The target was acyl-coenzyme A thioesterase 13 from Poales, possibly a single domain of it. Enzymes of this family hydrolyze acyl-CoA thioesters.

Target sequence: MSTESDPKRWLESVSSRYDRDGRDPKGMAQAAWQGSRFGPLFLYGLHVSSVSHGRAHCSIRVPPHLTDMEGNWQPGPIATLIDLVAAAAIMSCEDTIKVTVDLDISFFSPAKIGEEVEIEAHVLQNKGRLTGVMVEIRKKGDRSLVAVGREWMTSSSARPFESKL

Starting binder, a 73-residue miniprotein: HTRVIKNDDFTVVVDTDDDDDDEDSLIIAVPRRSGGALALLHYLERELNLRPDHLRLRHDDDGRAIIYVTVRR

Computed backbone of the complex, before any changes:
């Protein structure tokens, strides 16, 4: 009945497939174009606090390998994290395969190397086969907003669509 | 003014608005999953030192992932 432990374990399994240093071997970047290896790379060090009842709460410390030349956490990893945490939130209250229809992200304050952020997702609404999710990322210290994402995902029961990862 | 870089693996479009010089856009399309598009964005941001305000990701009818990125100066 509850999907809490399954979606949380799923998200943890994605984040734990890489070694703890989060390094990207050169071959991994090339393979990522042809496969679904990006989640482990982008989610290294993700701590999942809870995933239940259409909500997910996670935290991560910005790793150096995912920052720009000024030490700011890059948008690709941020968008990937938003998408995966949103999916986990949906999985905690729905039992269907979901694919992204639309993802919209606004970026605010950058997060730097070593800063810890909290990621909070919650399901906003179901509309037929569509599920809307809001995700916020805030710095753990001063709670300043790093990014806000809104995502619509759909069930693909008639023709399953392979996960974006 | 539009510049297009494409091959079998991706299409990148850089669109500079000559009438609004505080905004540029970057469009990334790959023939496969959005995970590939997000990885390419990660690579391009490192190479181009991008600092986007906004990102939109959609899938087209062929299942290609398309990311639109707005960068303000």
């Amino acid at each position: 009945m509850s999907t809490e432990s399954d979606p949380k374990r799923w998200l943890e399994s994605v984040s734990s497939r890489y070694d703890r240093d989060g390094r990207d071997p050169k071959g991994m970047a090339q393979a990522a174009w042809q496969g679904s290896r990006f989640g482990p790379l982008f989610l290294y060090g993700l701590h999942v606090s809870s995933v239940s009842h259409g909500r997910a709460h996670c935290s991560i410390r910005v790793p150096p390998h995912l920052t720009d030349m000024e030490g700011n956490w890059q948008p690709g990893p941020i968008a990937t994290l938003i998408d995966l945490v949103a999916a986990a939130a949906i999985m905690s209250c729905e039992d269907t395969i979901k694919v992204t229809v639309d993802l919209d992200i606004s970026f605010f304050s950058p997060a730097k190397i070593g800063e810890e952020v909290e990621i909070e997702a919650h399901v906003l609404q179901n509309k037929g086969r569509l599920t809307g999710v809001m995700v916020e990322i805030r710095k753990k210290g001063d709670r300043s907003l790093v990014a806000v994402g809104r995502e619509w995902m759909t069930s693909s029961s008639a023709r399953p669509f392979e996960s974006k990862l | 003014h539009t510049r297009v870089i494409k091959n079998d693996d991706f299409t990148v479009v850089v669109d500079t608005d000559d009438d609004d010089d505080d905004e540029d856009s970057l469009i990334i399309a790959v023939p496969r999953r959005s995970g590939g598009a997000l990885a390419l964005l990660h690579y391009l941001e490192r190479e181009l030192n991008l600092r986007p305000d906004h990102l939109r990701l959609r899938h087209d009818d062929d299942g290609r992932a398309i990311i639109y990125v707005t960068v303000r100066r």

The site combined a helical surface with an exposed strand edge. The binder's first helix lay against target Trp33, Phe38, Phe42 and the stretch from Gln74 to Thr80, while its fourth strand paired with the target strand running from Thr100 to Phe107. All structures and binding changes described here were computed predictions, not experimental observations.

Each mutant was compared with the parent sequence, the best design up to that point. Changes always refer to binder residues.

## Mutant 1: F10L/R33I

F10L/R33I was predicted to be deleterious. Binder Phe10, in the second strand, had made no stable contact, and loop residue Arg33 had only grazed target Gln34, Gly35 and Ser36. The mutant could not be placed reliably, and such sparse contacts did not explain why.

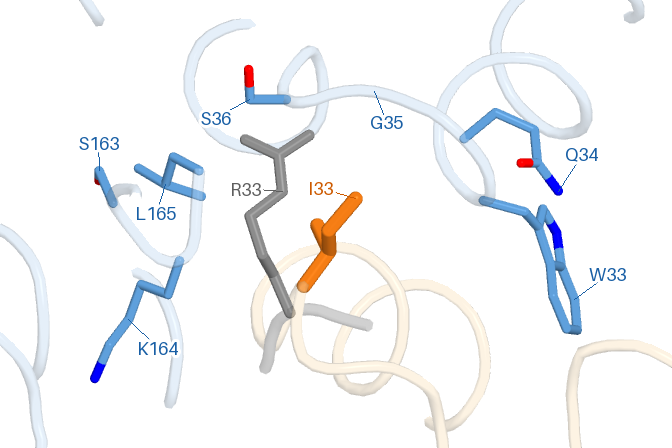
R33I, overlaid on the earlier design's pose near target Gln34, Gly35 and Ser36, with the old side chain gray, the new one orange and target residues blue. The close-ups each come from a single predicted structure, whose polar contacts are dashed; the discussion ignores those that don't recur across predictions.

## Mutant 2: E45D

Predicted affinity rose with E45D, which became the parent sequence. In the binder helix, Glu45 had rested against target Gln74 and Pro75, whereas Asp45 touched only Pro75. The shorter acid may have fitted this spot more easily, although no new contact accounted for the gain.

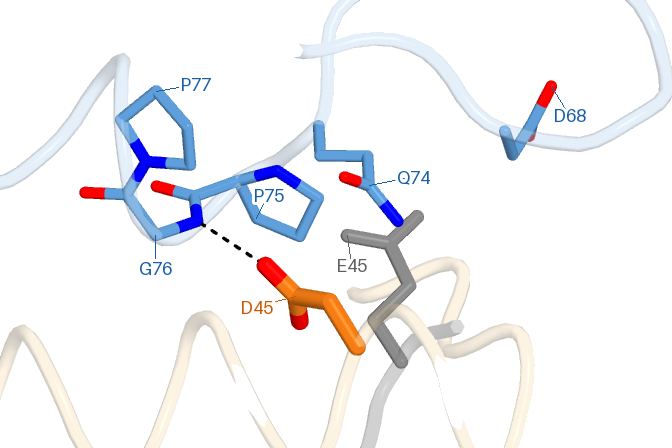
E45D beside target Asp68, Gln74 and Pro75.

## Mutant 3: G63A

The calculation disfavored G63A. Neither residue, in the binder's fifth strand, touched the target consistently. The binder nevertheless shifted, bringing its Leu38 to target Leu165 and its His59 into backbone pairing with target Val101. The added methyl group may have acted indirectly, by restricting the binder's backbone.

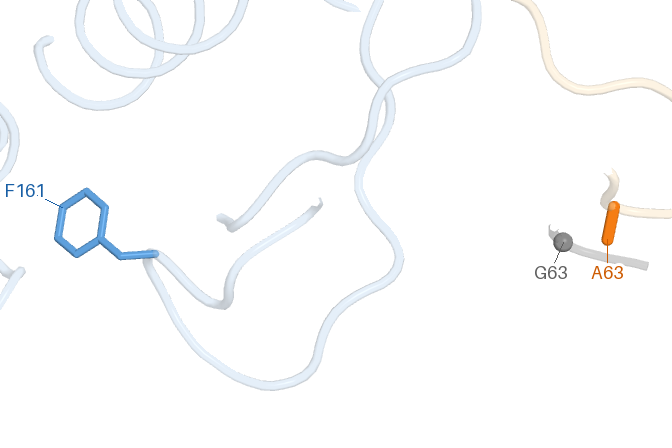
G63A with target Phe161.

## Mutant 4: L57R/R58Q

L57R/R58Q was predicted to be strongly deleterious, and gave no trustworthy pose. Binder Leu57 had met target Leu103 through both backbone and side chain, while Arg58 had only brushed target Val101 and Asp102. A charge in that hydrophobic contact was the likelier culprit, though the changes were not separated.

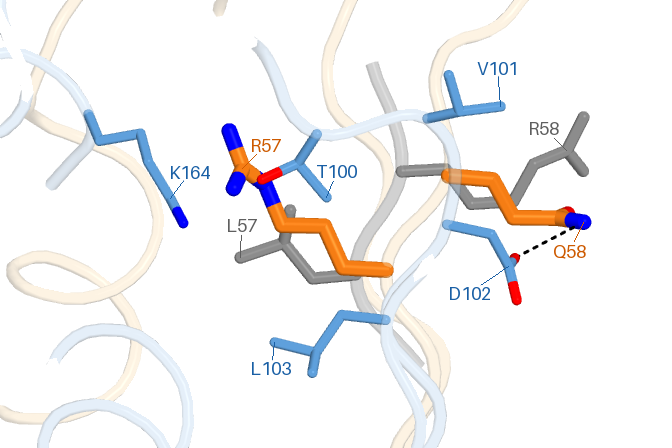
L57R/R58Q along target Thr100 to Leu103.

## Mutant 5: H54F/L57F

With H54F/L57F, predicted affinity fell. Binder His54 had hydrogen-bonded to target Asp104; phenylalanine could not, and leaned on target Ser106 instead. Binder Phe57 kept its Leu103 contacts and reached target Leu165, but the pose moved and the helix lost touch with target Leu66, Pro77 and Ala79. Either the missing bond or the added bulk could have been responsible.

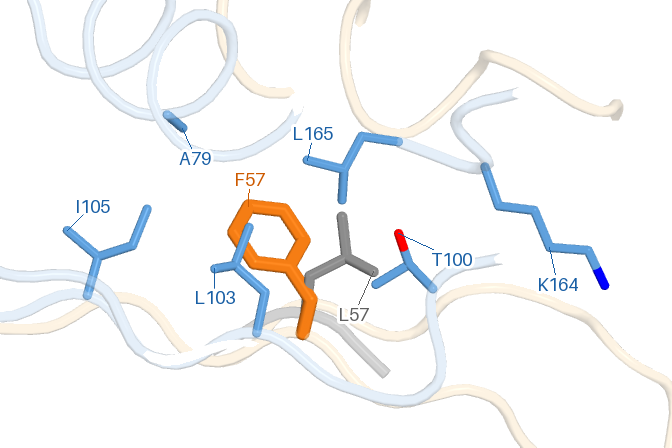
L57F among target Ala79, Leu103, Ile105 and Leu165.

## Mutant 6: A39L/L57M

A39L/L57M was predicted to be neutral and was not kept. Binder Ala39 had touched target Phe42, and leucine extended the contact to Ala29, Ala32 and Trp33. Binder Met57 reproduced leucine's interactions with target Leu103. Both hydrophobic replacements seemed tolerated, unless their effects cancelled.

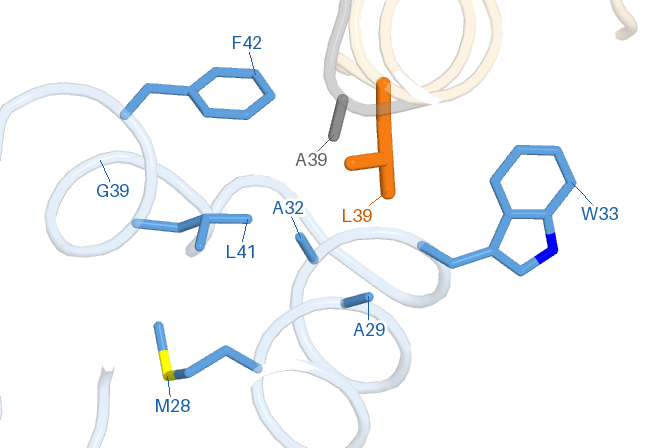
A39L near target Ala29, Ala32, Trp33 and Phe42.

## Mutant 7: G36D

G36D was favored by the calculation and carried forward. Like the glycine, binder Asp36 scarcely reached target Trp33, but binder Arg33 gained a hydrogen bond to the backbone of target Ser163. Aspartate often stabilizes the first turn of a helix, so it may have helped by organizing the binder.

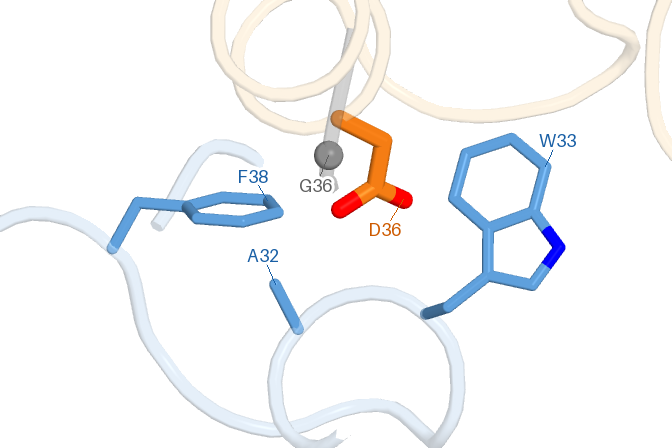
G36D near target Ala32, Trp33 and Phe38.

## Mutant 8: R33Y/L57V

Predicted affinity dropped for R33Y/L57V. Binder Arg33 had lain against target Ser163 and Lys164; tyrosine instead touched Thr100 and hydrogen-bonded to Asp83. The smaller Val57 still engaged target Leu103. Other contacts were gained, but binder Leu40 left target Trp33 and binder His59 lost its bond to the Thr100 backbone. Neither change could be blamed alone.

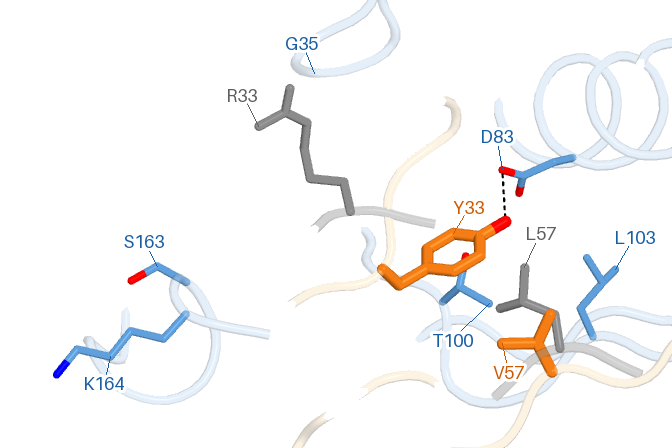
R33Y/L57V with target Asp83, Thr100, Leu103, Ser163 and Lys164.

## Mutant 9: V13I/L38F

V13I/L38F was predicted to be beneficial and became the parent sequence. Binder position 13 stayed out of the interface. In the helix, Leu38 had covered target Ala79 and Thr80, and phenylalanine added Gly76 and Asp83. A broad ring plausibly suited this surface of mostly small residues, although a contribution from Ile13 could not be excluded.

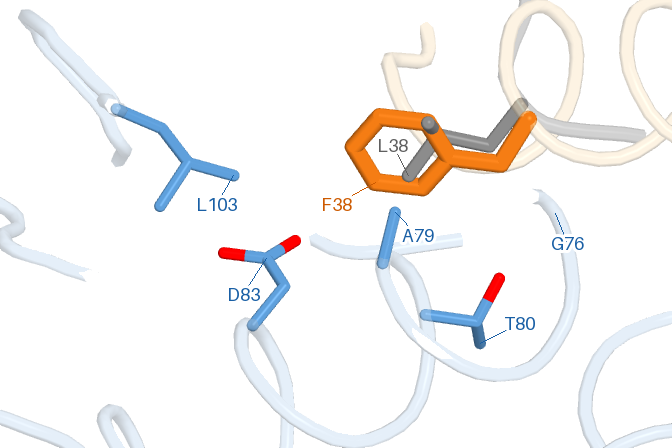
L38F against target Gly76, Ala79, Thr80 and Asp83.

## Mutant 10: F10M/L57M

The calculation disfavored F10M/L57M. Binder Phe10 had by now settled against target Trp33, and methionine gave up that contact. Binder Met57 preserved the interactions with target Thr100 and Leu103. Since L57M had appeared in a neutral pair, suspicion fell on the lost aromatic ring.

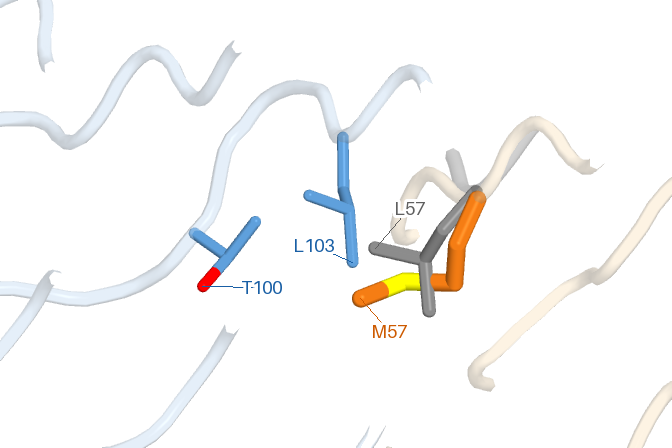
L57M beside target Thr100 and Leu103.

## Mutant 11: D36A/L55N

Predicted affinity fell sharply with D36A/L55N, and the model found no dependable pose. Binder Asp36 had only skimmed target Gly35, but Leu55 had paired with the backbone of target Ile105 and nestled against Ile105 and Phe107. A polar amide probably suited those hydrophobic neighbors poorly, and removing the previously favored aspartate may have added to the cost.

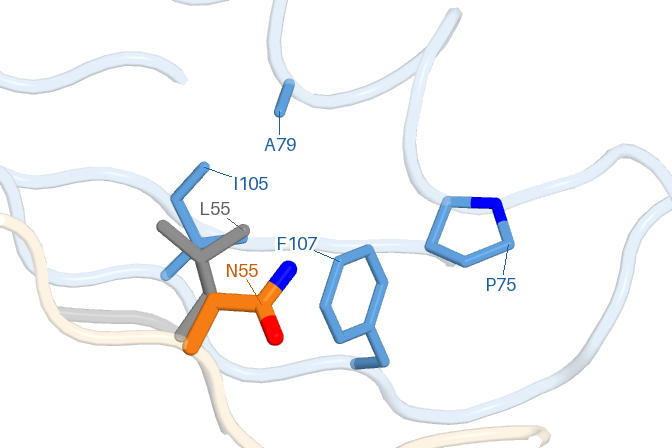
L55N near target Pro75, Ala79, Ile105 and Phe107.

## Mutant 12: D45E/L55N

D45E/L55N was strongly disfavored by the calculation, again without a reliable pose. Binder Asp45 had hydrogen-bonded to target Gln74 and touched Pro75, despite the like charge of nearby Asp68. The repeated result pointed to L55N and its hydrophobic surroundings, though each mutant containing it had also undone an earlier gain.

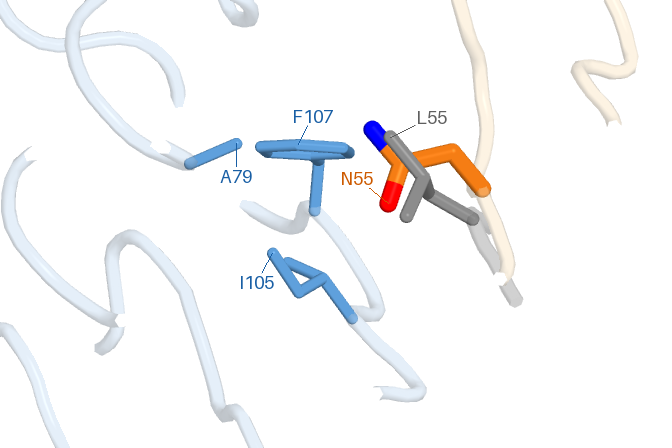
L55N with target Ala79, Ile105 and Phe107.

## Mutant 13: H59R

H59R was predicted to be deleterious. At the end of the binder's pairing strand, arginine kept histidine's bond to the target Thr100 backbone and added backbone and side-chain contact with Val101. However, the pose shifted: binder Leu41 left target Pro75, and binder His42 left Leu66 and Gln74. Although binder Asp45 gained contacts, the losses along the helix may have outweighed the gains.

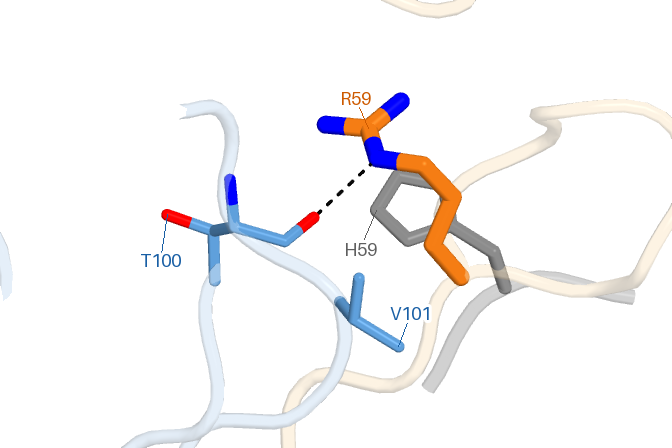
H59R beside target Thr100 and Val101.

## Mutant 14: F10L/D45E

A large fall in predicted affinity followed F10L/D45E. Binder Leu10 lacked phenylalanine's contact with target Trp33. Glu45 traded aspartate's hydrogen bond to target Gln74 for one to the Gly76 backbone. Binder Leu40 and Pro52 also lost target Trp33 and Phe107, respectively. The result fitted earlier hints favoring Phe10 and Asp45, without apportioning the loss.

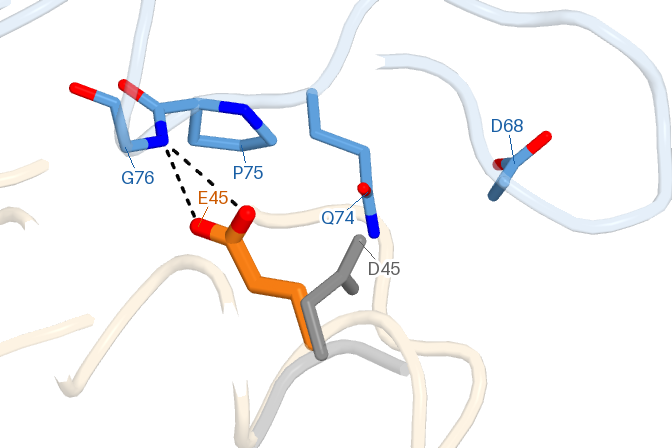
D45E among target Asp68, Gln74, Pro75 and Gly76.

## Mutant 15: S34P/Y43A

The calculation favored S34P/Y43A, and both changes were kept. Binder Ser34 had hydrogen-bonded to target Asp83, whereas proline merely grazed Ser163. Alanine abandoned Tyr43's contacts with target Ala29, Trp33 and Phe38, and binder Phe10 also left Trp33. These losses did not explain the gain; proline may have steadied the start of the helix, or removing tyrosine may have eased crowding.

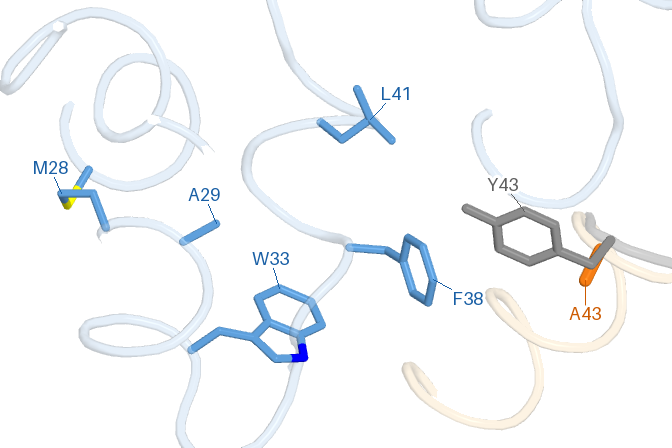
Y43A near target Ala29, Trp33 and Phe38.

## Mutant 16: P52V/H59R

Predicted affinity rose with P52V/H59R, giving a new parent sequence. In the binder loop before the pairing strand, Val52 kept proline's contacts with target Pro75 and Phe107. His59 had by then become marginal, while Arg59 bonded to the target Thr100 backbone and touched Val101. Contacts with target Leu66 and Gly76 were lost, as was binder Leu55's with Phe107. Because H59R alone had been disfavored earlier, either valine supplied the gain or arginine's effect depended on its background.

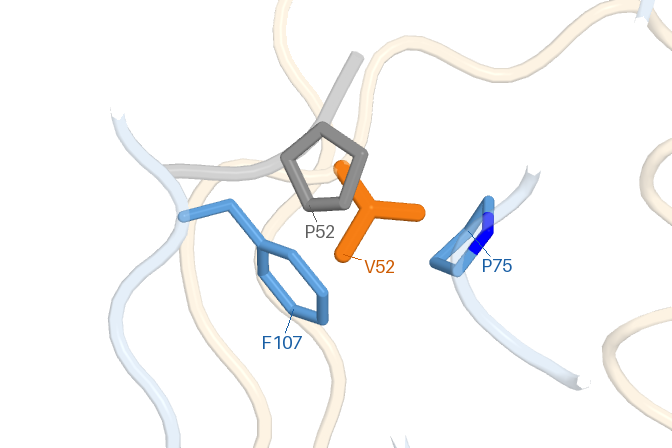
P52V against target Pro75 and Phe107.

## Mutant 17: D9M

D9M was predicted to be neutral and was not adopted. Binder loop residue Asp9 had touched target Trp33, while methionine made no lasting contact. That peripheral interaction apparently contributed little.

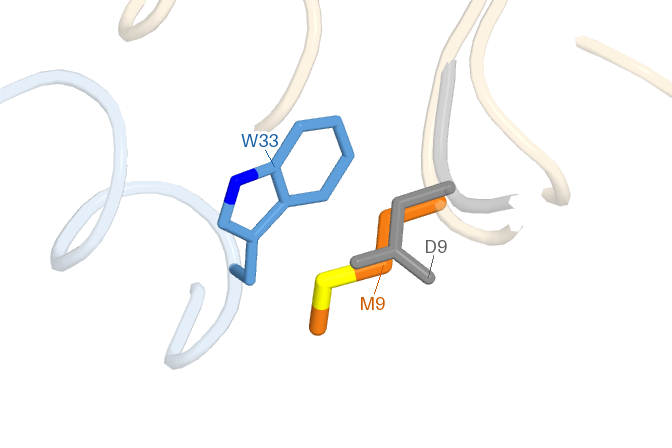
D9M near target Trp33.

## Mutant 18: F38L

F38L was predicted to be strongly deleterious. Binder Phe38 had spanned target Gly76, Ala79, Thr80, Asp83 and Leu103. Leucine retained only Ala79 and picked up Leu165. This reversal isolated the position and suggested that the ring mattered because it bridged the target's helix and strand.

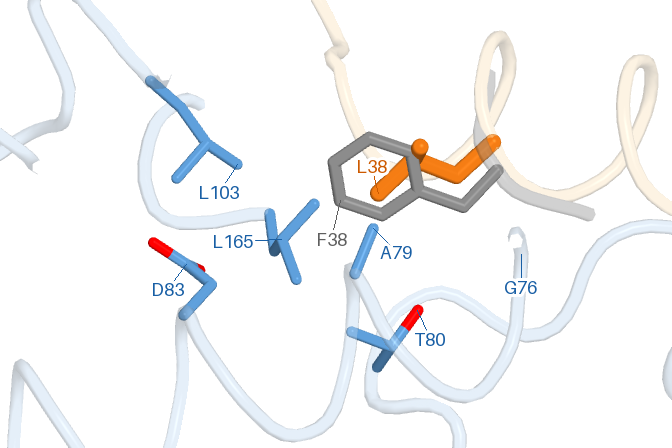
F38L among target Gly76, Ala79, Thr80, Asp83, Leu103 and Leu165.

## The resulting design

Mutant 16 was the best overall, carrying V13I/S34P/G36D/L38F/Y43A/E45D/P52V/H59R. Its predicted affinity was far higher than that of the starting binder, and its interface was modelled with confidence.

Final sequence: HTRVIKNDDFTVIVDTDDDDDDEDSLIIAVPRRPGDAFALLHALDRELNLRVDHLRLRRDDDGRAIIYVTVRR

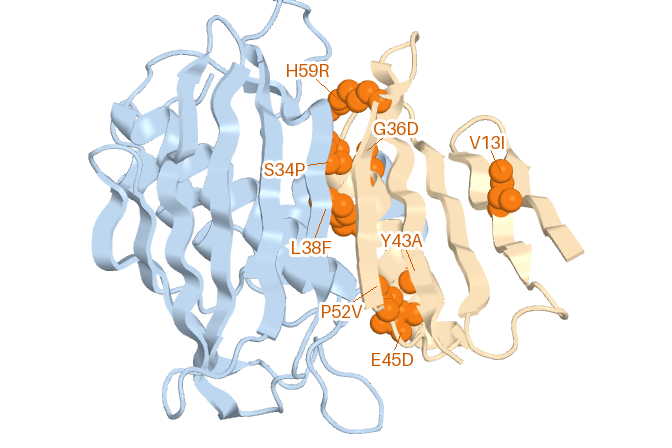
The final complex, with the target pale blue, the binder pale orange and side chains that differ from the start as orange spheres.

The predictions favored a binder that engaged both helix and strand. On the binder helix, they preferred phenylalanine to leucine at position 38, over target Ala79 and Thr80, and aspartate to glutamate at 45, beside target Gln74 and Pro75. Aspartate at 36 seemed to help indirectly. Binder Ala39 and His42 covered the area around target Phe42, while Arg46 bonded to target Gln74 and Arg51 formed a salt bridge with Glu70.

Along the strand, the favored designs paired the backbones of binder residues 53, 55 and 57 with target Phe107, Ile105 and Leu103. Side chains alternated in character: leucines at 55 and 57 met hydrophobic partners, while polar His54 and positive Arg56 faced target Asp104 and, for the arginine, Asp102. Binder Val52 and Arg59 flanked this segment, and were favored only when introduced together.

The predictions argued against polar or charged residues at binder positions 55 and 57, and more tentatively against replacing Phe10 or His54, although all this evidence came from paired changes. They also discouraged alanine at 63, and gave no reason to pursue extra contacts at the cost of unseating the helix.